The target is methylated-DNA--[protein]-cysteine S-methyltransferase from Lactobacillaceae.

Target sequence: MTTIYYDYLMQDDQKIIVAATDHGICFVGSPNQPLSELTTFMPNHDLLQDPAKLAPVIDQITAYLTHARTTWDLPLDFLVGTPFQQQVWTVLQTIPYGQTVTYNQLATQIGRPTAIRAVASAVGRNPLLMIVPCHRVIRKDGSLGGYRGGLPFKKQLLALEQ

Starting minibinder sequence: SSLADEILGEENLNDFLDQVGFDSLSEKTQSKIMQELEMMAEFMENNPDADAEDMYHEMNNDPYDIDFDDVGMPEEDFSELMFPLFEKAKKRRQ

All structures and binding effects described here are computed rather than measured, so they may be mistaken.

## Variant 1: E75H

E75, in the binder's helix 5, only grazes the target's A118 and S121. With histidine in its place, predicted binding is weaker. The variant has no reliable modelled pose, and such light contacts do not explain the loss, though the negative charge may matter beside the target's arginines. The starting sequence remains the working design.

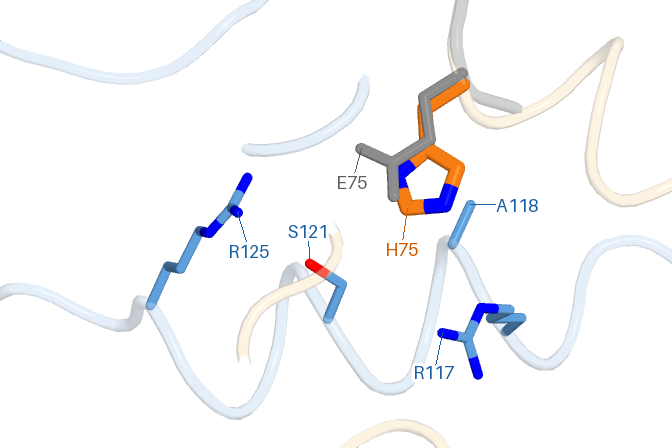
E75H, with the old side chain in gray, the new one in orange and target residues R117, A118, S121 and R125 in blue. In every panel, a dashed line is a polar contact in that particular model; a bond that most other predictions lack is treated as absent in the text.

## Variant 2: Y56F and E76D

Y56F removes the hydroxyl from a helix 4 tyrosine that rests against the target's I116 and R117. E76D shortens a helix 5 glutamate lying against the target's F84 and R112. Together they are expected to reduce affinity greatly, and neither is kept. The binder can no longer be placed with confidence. Either the lost hydroxyl or the shorter reach could be responsible, conservative as both changes look.

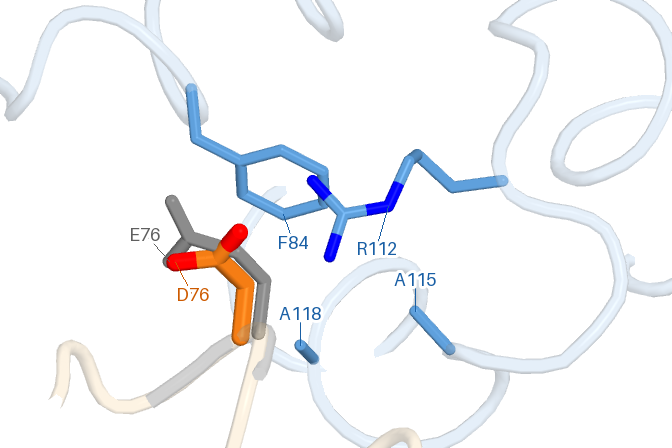
E76D, with the variant laid onto the earlier design's pose, beside target residues F84 and R112.

## Variant 3: H57F and F83Y

The binder's H57, in helix 4, sits against the target's Y103 and R139, while F83 in helix 5 touches the target's T114. Making the first a phenylalanine and the second a tyrosine gives a better predicted binder, and both changes enter the working design.

Both new rings keep the old contacts, and F57 also reaches the target's G145. Nearby, the binder's E53 gains a salt bridge to target R139, and its Y56 meets target A120. Closer packing may contribute, but this comparison cannot divide the credit between the changes.

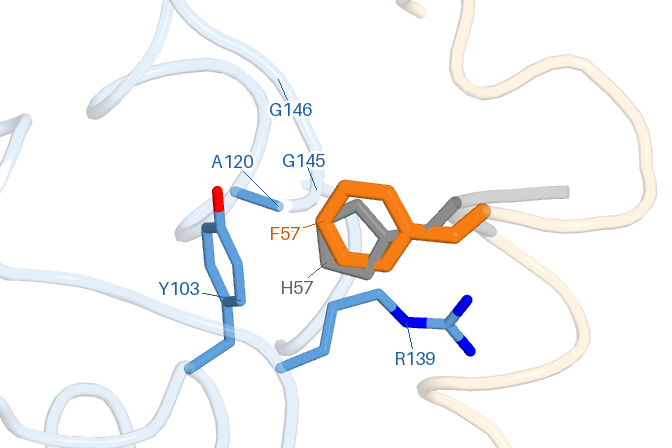
H57F among target residues Y103, A120, R139 and G145.

## Variant 4: E36D

E36 in the binder's helix 3 forms a salt bridge with the target's R117. Shortening it to aspartate is predicted to be tolerated, with no clear gain or loss. D36 makes the same bridge while a few contacts shift elsewhere, suggesting that the exact length of this acid matters little. The working design keeps E36.

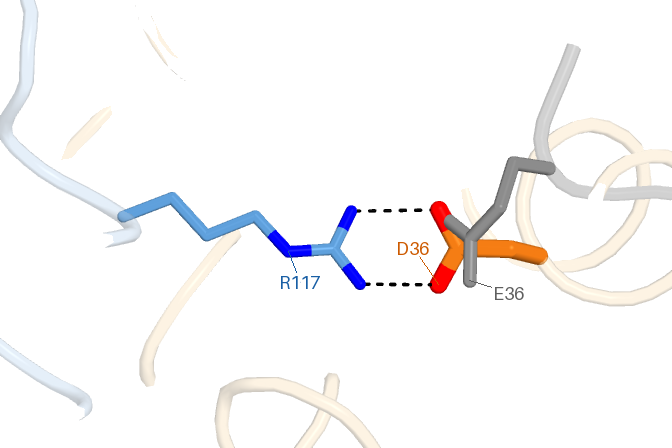
E36D next to target residue R117.

## Variant 5: E75M and E80R

Both changes replace glutamates in helix 5. In the working design, E75 pairs with the target's R125. E80 forms a salt bridge with target R112, hydrogen bonds to T114 and lies against T114 and A115. Predicted binding is much weaker, and the pair is dropped. No dependable pose emerges, but a plausible cause is electrostatic: two acids that paired with arginines are gone, and one has become a positive charge itself.

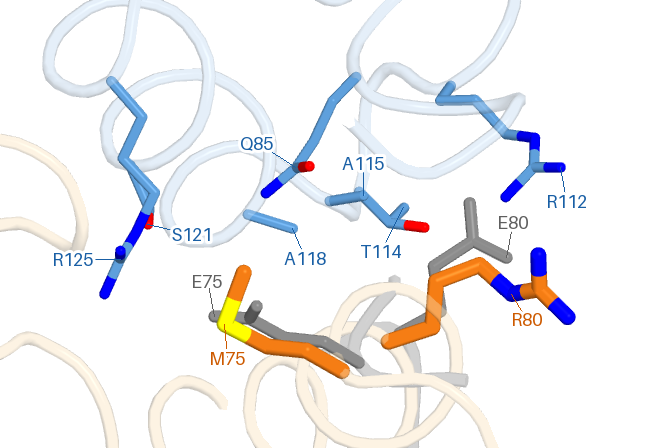
E80R and E75M with target residues R112, T114, A115 and R125.

## Variant 6: E45K and Y64P

E45K reverses the charge of a helix 3 residue that has no lasting contact with the target. Y64P replaces a tyrosine that leans on the target's R117 from the loop between helices 4 and 5. The modelled interaction gets much stronger, and both changes are carried forward.

K45 also makes no consistent contact, whereas the backbone of P64 hydrogen bonds to target R117. The binder's E36 now nestles against that arginine too, and its E53 bonds to the backbone of target Y103 and N104. E53 gives up its bridge to target R139, and binder E80 its hydrogen bond to target T114. Proline restricts backbone motion and may hold the loop in a useful shape, although K45 could contribute indirectly.

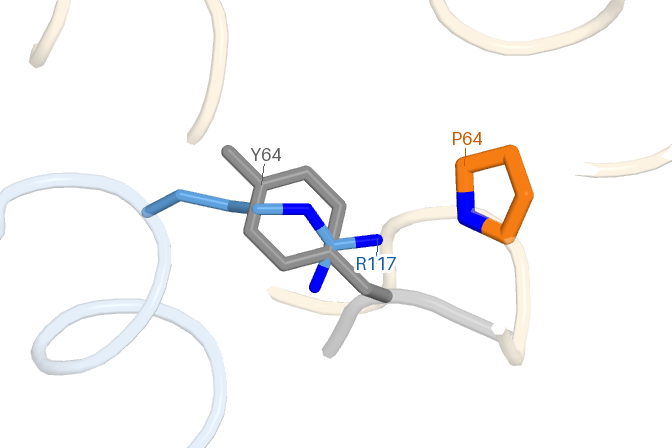
Y64P, with the old binder laid onto the new pose, beside target residue R117.

## Variant 7: F57E and P63I

The binder's F57 now contacts the target's Y103, V137, I138, R139 and G145, and its loop residue P63 touches target R117 and S121. Changing them to glutamate and isoleucine is expected to reduce affinity, so the working design stands.

E57 gains a salt bridge to target R139 and a backbone hydrogen bond with G146, but leaves V137, I138 and G145. I63 keeps the proline's contacts and adds target A120 and a backbone bond to R125. Binder E53 loses its bonds to the backbone of target Y103 and N104. The new contacts apparently do not make up for the lost packing, bonds or loop stiffness.

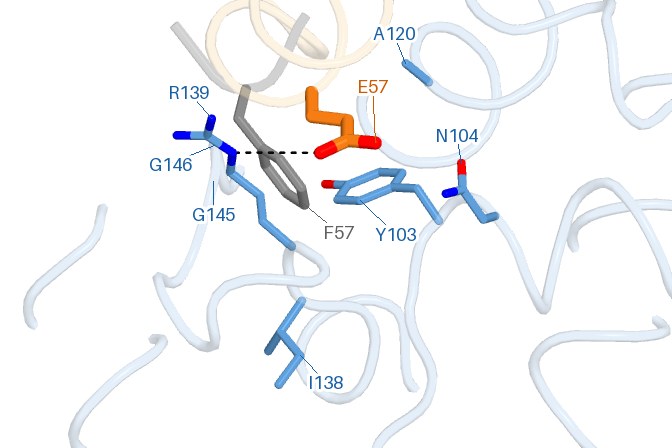
F57E surrounded by target residues Y103, I138, R139, G145 and G146.

## Variant 8: E36D and E80W

E36D shortens the acid that lies against and pairs with the target's R117. E80W puts a bulky ring where glutamate pairs with target R112 and touches T114 and A115. This variant is a far poorer predicted binder and is set aside, with no trustworthy pose to inspect. Since E36D alone is tolerated in an earlier background, suspicion falls on tryptophan, which cannot form the salt bridge and may crowd the site.

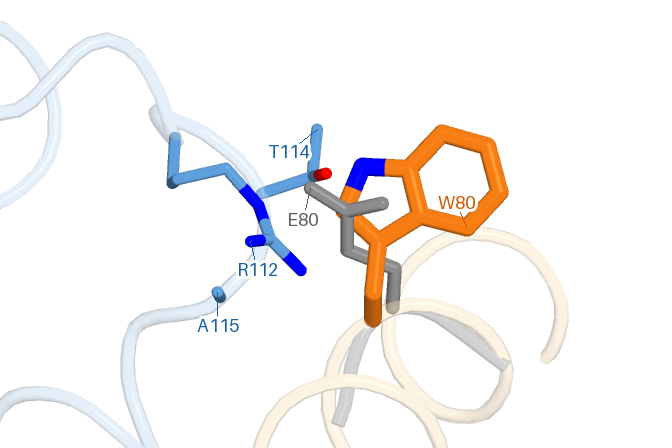
E80W near target residues R112, T114 and A115.

## Variant 9: S79R

S79 in the binder's helix 5 tucks against the target's A115, R117 and A118 and hydrogen bonds to the backbone of I116, R117 and A118. Arginine here is predicted to be severely damaging, and the placement of the binder becomes uncertain. A small hydroxyl can approach the exposed backbone at the start of this target helix, where a long, positive side chain probably cannot fit. S79 stays.

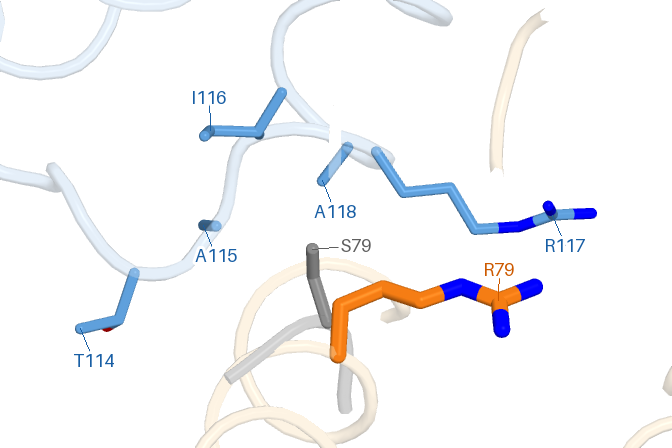
S79R alongside target residues A115, I116, R117 and A118.

## Variant 10: F57H

F57H restores the starting histidine where phenylalanine rests on the target's Y103, V137, I138, R139 and G145. The change is expected to enhance affinity and joins the working design.

H57 keeps all those contacts except V137 and hydrogen bonds to the backbone of target G146, as the binder's N61 now does too. Histidine seems to suit this site by combining a flat ring with polar nitrogens. The result also hints that F83Y drives the gain in variant 3, though the background has since changed.

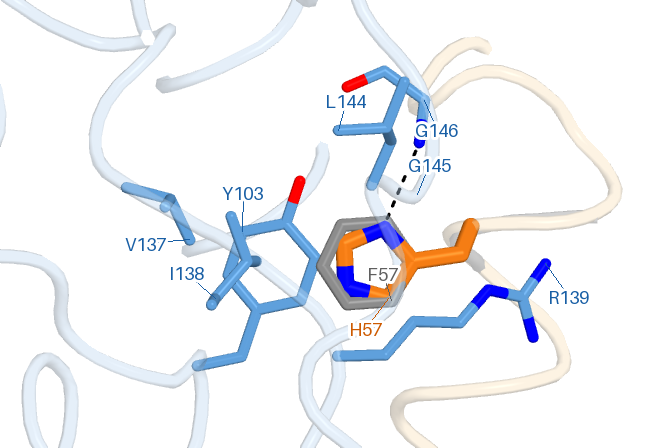
F57H among target residues Y103, V137, I138, R139, G145 and G146.

## Variant 11: H57F and N61M

The binder's H57 and its loop residue N61 both touch the target's Y103 and bond to the backbone of G146, and N61 also hydrogen bonds to that tyrosine. With phenylalanine and methionine in their places, the modelled interaction gets weaker, and neither is adopted. F57 contacts target Y103, I138, R139, L144 and G145, while M61 contacts target Y103, V123 and G146. The hydrogen bonds are gone, which suggests that nonpolar packing does not fully replace them.

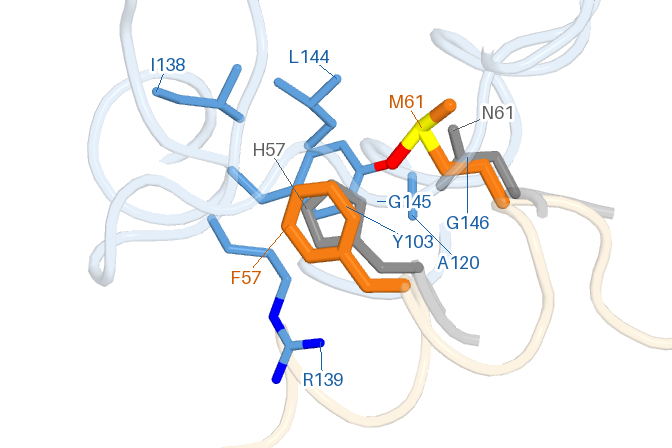
H57F and N61M with target residues Y103, I138, R139, L144, G145 and G146.

## Variant 12: N61F

Here only N61 changes, trading the amide that bonds to the target's Y103 and G146 for an aromatic ring. Predicted binding is far weaker, so asparagine is retained. F61 lies against target Y103, A120, G145 and G146 but makes neither hydrogen bond, and the binder's H57 loses contact with target Y103 and I138. The ring probably both removes polar anchoring and disturbs its neighbour.

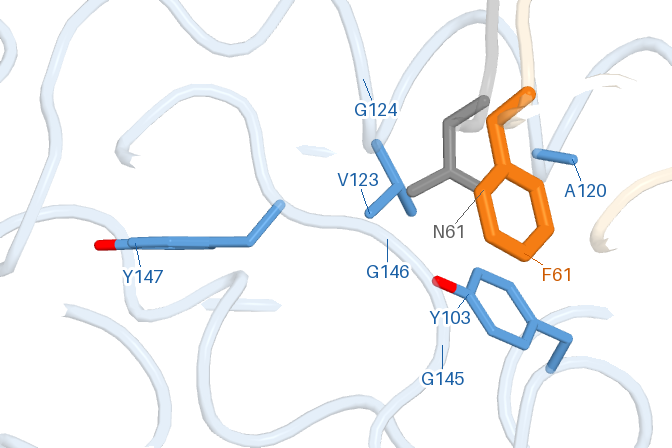
N61F beside target residues Y103, A120, G145 and G146.

## Variant 13: Y56D

The binder's Y56 lies across the target's R117 and A120. Replacing it with aspartate is expected to reduce affinity sharply, and the change is not kept. Despite the nearby arginine, D56 finds no stable partner. Some contacts appear elsewhere, but binder H57 parts from target I138 and binder N60 loses its bond to the backbone of target Y147. The tyrosine likely supplies reach and surface that a short acid lacks.

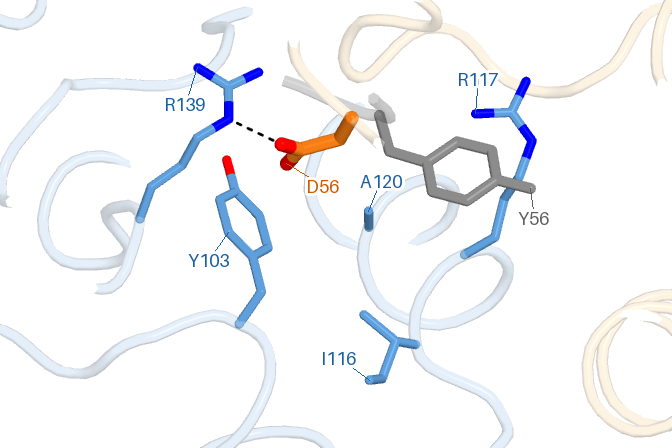
Y56D near target residues I116, R117 and A120.

## Variant 14: H57E and N61E

Glutamates replace both H57 and N61, the binder residues that sit against the target's Y103 and bond to its G146 backbone. The combination is predicted to be highly damaging and is discarded.

E57 touches only target Y103 and R139, and E61 only target G146, without the former hydrogen bonds. The salt bridge from binder D54 to target R139 also disappears. Charged glutamate cannot donate a hydrogen bond as histidine and asparagine can, and more acids near the binder's E53 and D54 may add repulsion.

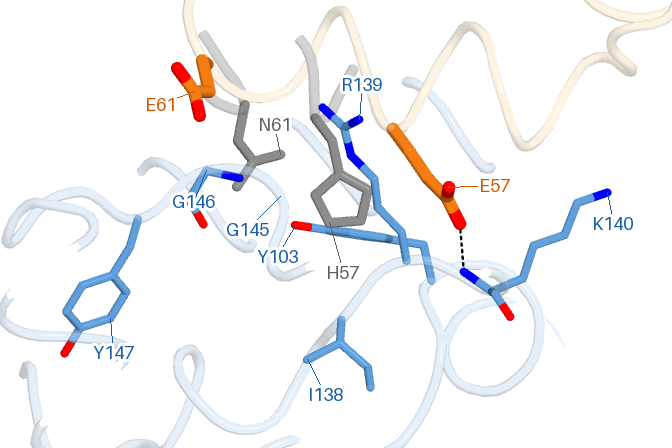
H57E and N61E with target residues Y103, R139 and G146.

## Variant 15: N61T and M82D

N61T puts a shorter, branched side chain in place of the amide bonded to target Y103 and G146. M82D introduces an acid in helix 5, where methionine just brushes the target's R117. The result is a much poorer predicted binder, and the working design is unchanged. With no convincing pose, the cause stays open: threonine may miss asparagine's partners, or aspartate may destabilize the helix.

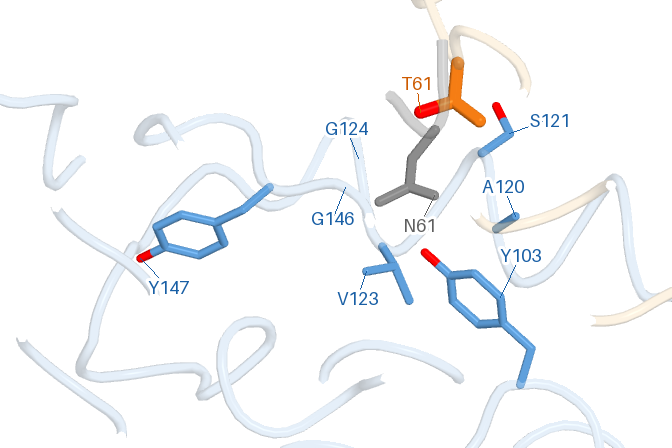
N61T, with the variant laid onto the earlier design's pose, near target residues Y103, A120 and G146.

## Variant 16: E75V and E80M

In the working design, E75 forms a salt bridge with the target's R117, touches A118 and hydrogen bonds to S121. Binder E80 still pairs with target R112 and rests on T114 and A115. When both become hydrophobic, the modelled interaction gets far weaker, so the glutamates remain. The pose is too uncertain to show new contacts, but the loss fits the other variants at these positions, each of which removes negative charge near target arginines.

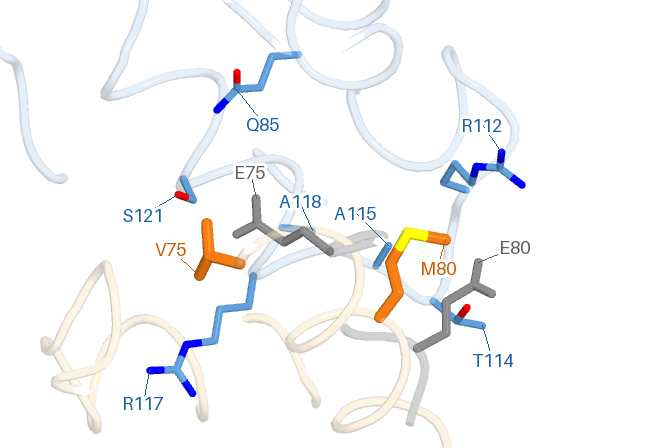
E80M and E75V with target residues R112, T114, A115, R117, A118 and S121.

## Variant 17: D51S

D51, in the binder loop before helix 4, forms a salt bridge with the target's K140. Serine leaves predicted binding about the same. S51 only skims that lysine, and binder E53 loses contact with it and a bond to the backbone of target Y103. The bridge therefore seems to contribute little. D51 stays in the working design.

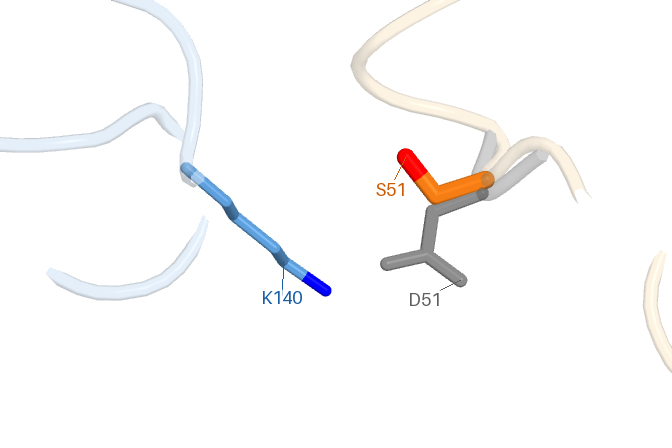
D51S next to target residue K140.

## The resulting design and what the target favors

Variant 10 is the best of the series and a far better predicted binder than the start, with a confidently modelled interface. It carries E45K, Y64P and F83Y, with histidine back at position 57.

Final sequence: SSLADEILGEENLNDFLDQVGFDSLSEKTQSKIMQELEMMAEFMKNNPDADAEDMYHEMNNDPPDIDFDDVGMPEEDFSELMYPLFEKAKKRRQ

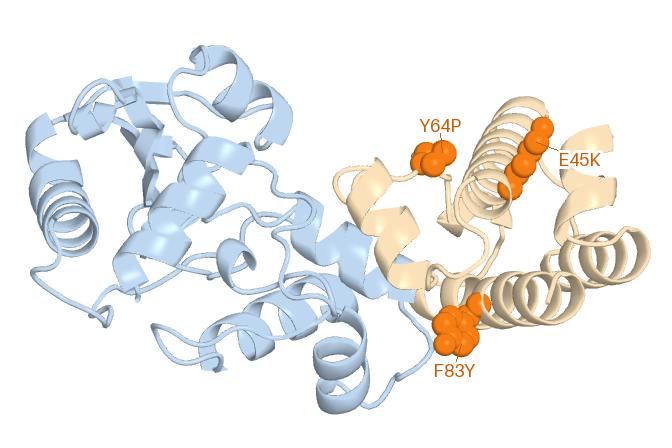
The whole final complex, with the target in pale blue, the binder in pale orange and the side chains that differ from the start as orange spheres.

Along the target stretch from R112 to R125, the predictions favor an acidic binder surface. The binder's E36 and E75 pair with target R117, its D77 and E80 with target R112, and its D65 with target R125. Among these acids, the favored binder has a small serine at 79 to reach the target backbone and a tyrosine at 56 to cover target R117 and A120. Proline at 64, lysine at 45 and tyrosine at 83 belong to the best combination, though none is tested alone.

Around the target's Y103 and G146, the predictions favor side chains that both pack and donate hydrogen bonds: histidine at binder position 57 and asparagine at 61, supported by E53, D54 and N60. There is more freedom at 36, which accepts a shorter acid, and at 51, which accepts serine.

The clearest things to avoid in the binder are arginine at 79, a bulky nonpolar ring at 61, a short acid at 56 and histidine in place of E75. Paired changes also argue against replacing E80, putting acids at 57 and 61, or trimming Y56 and E76 together.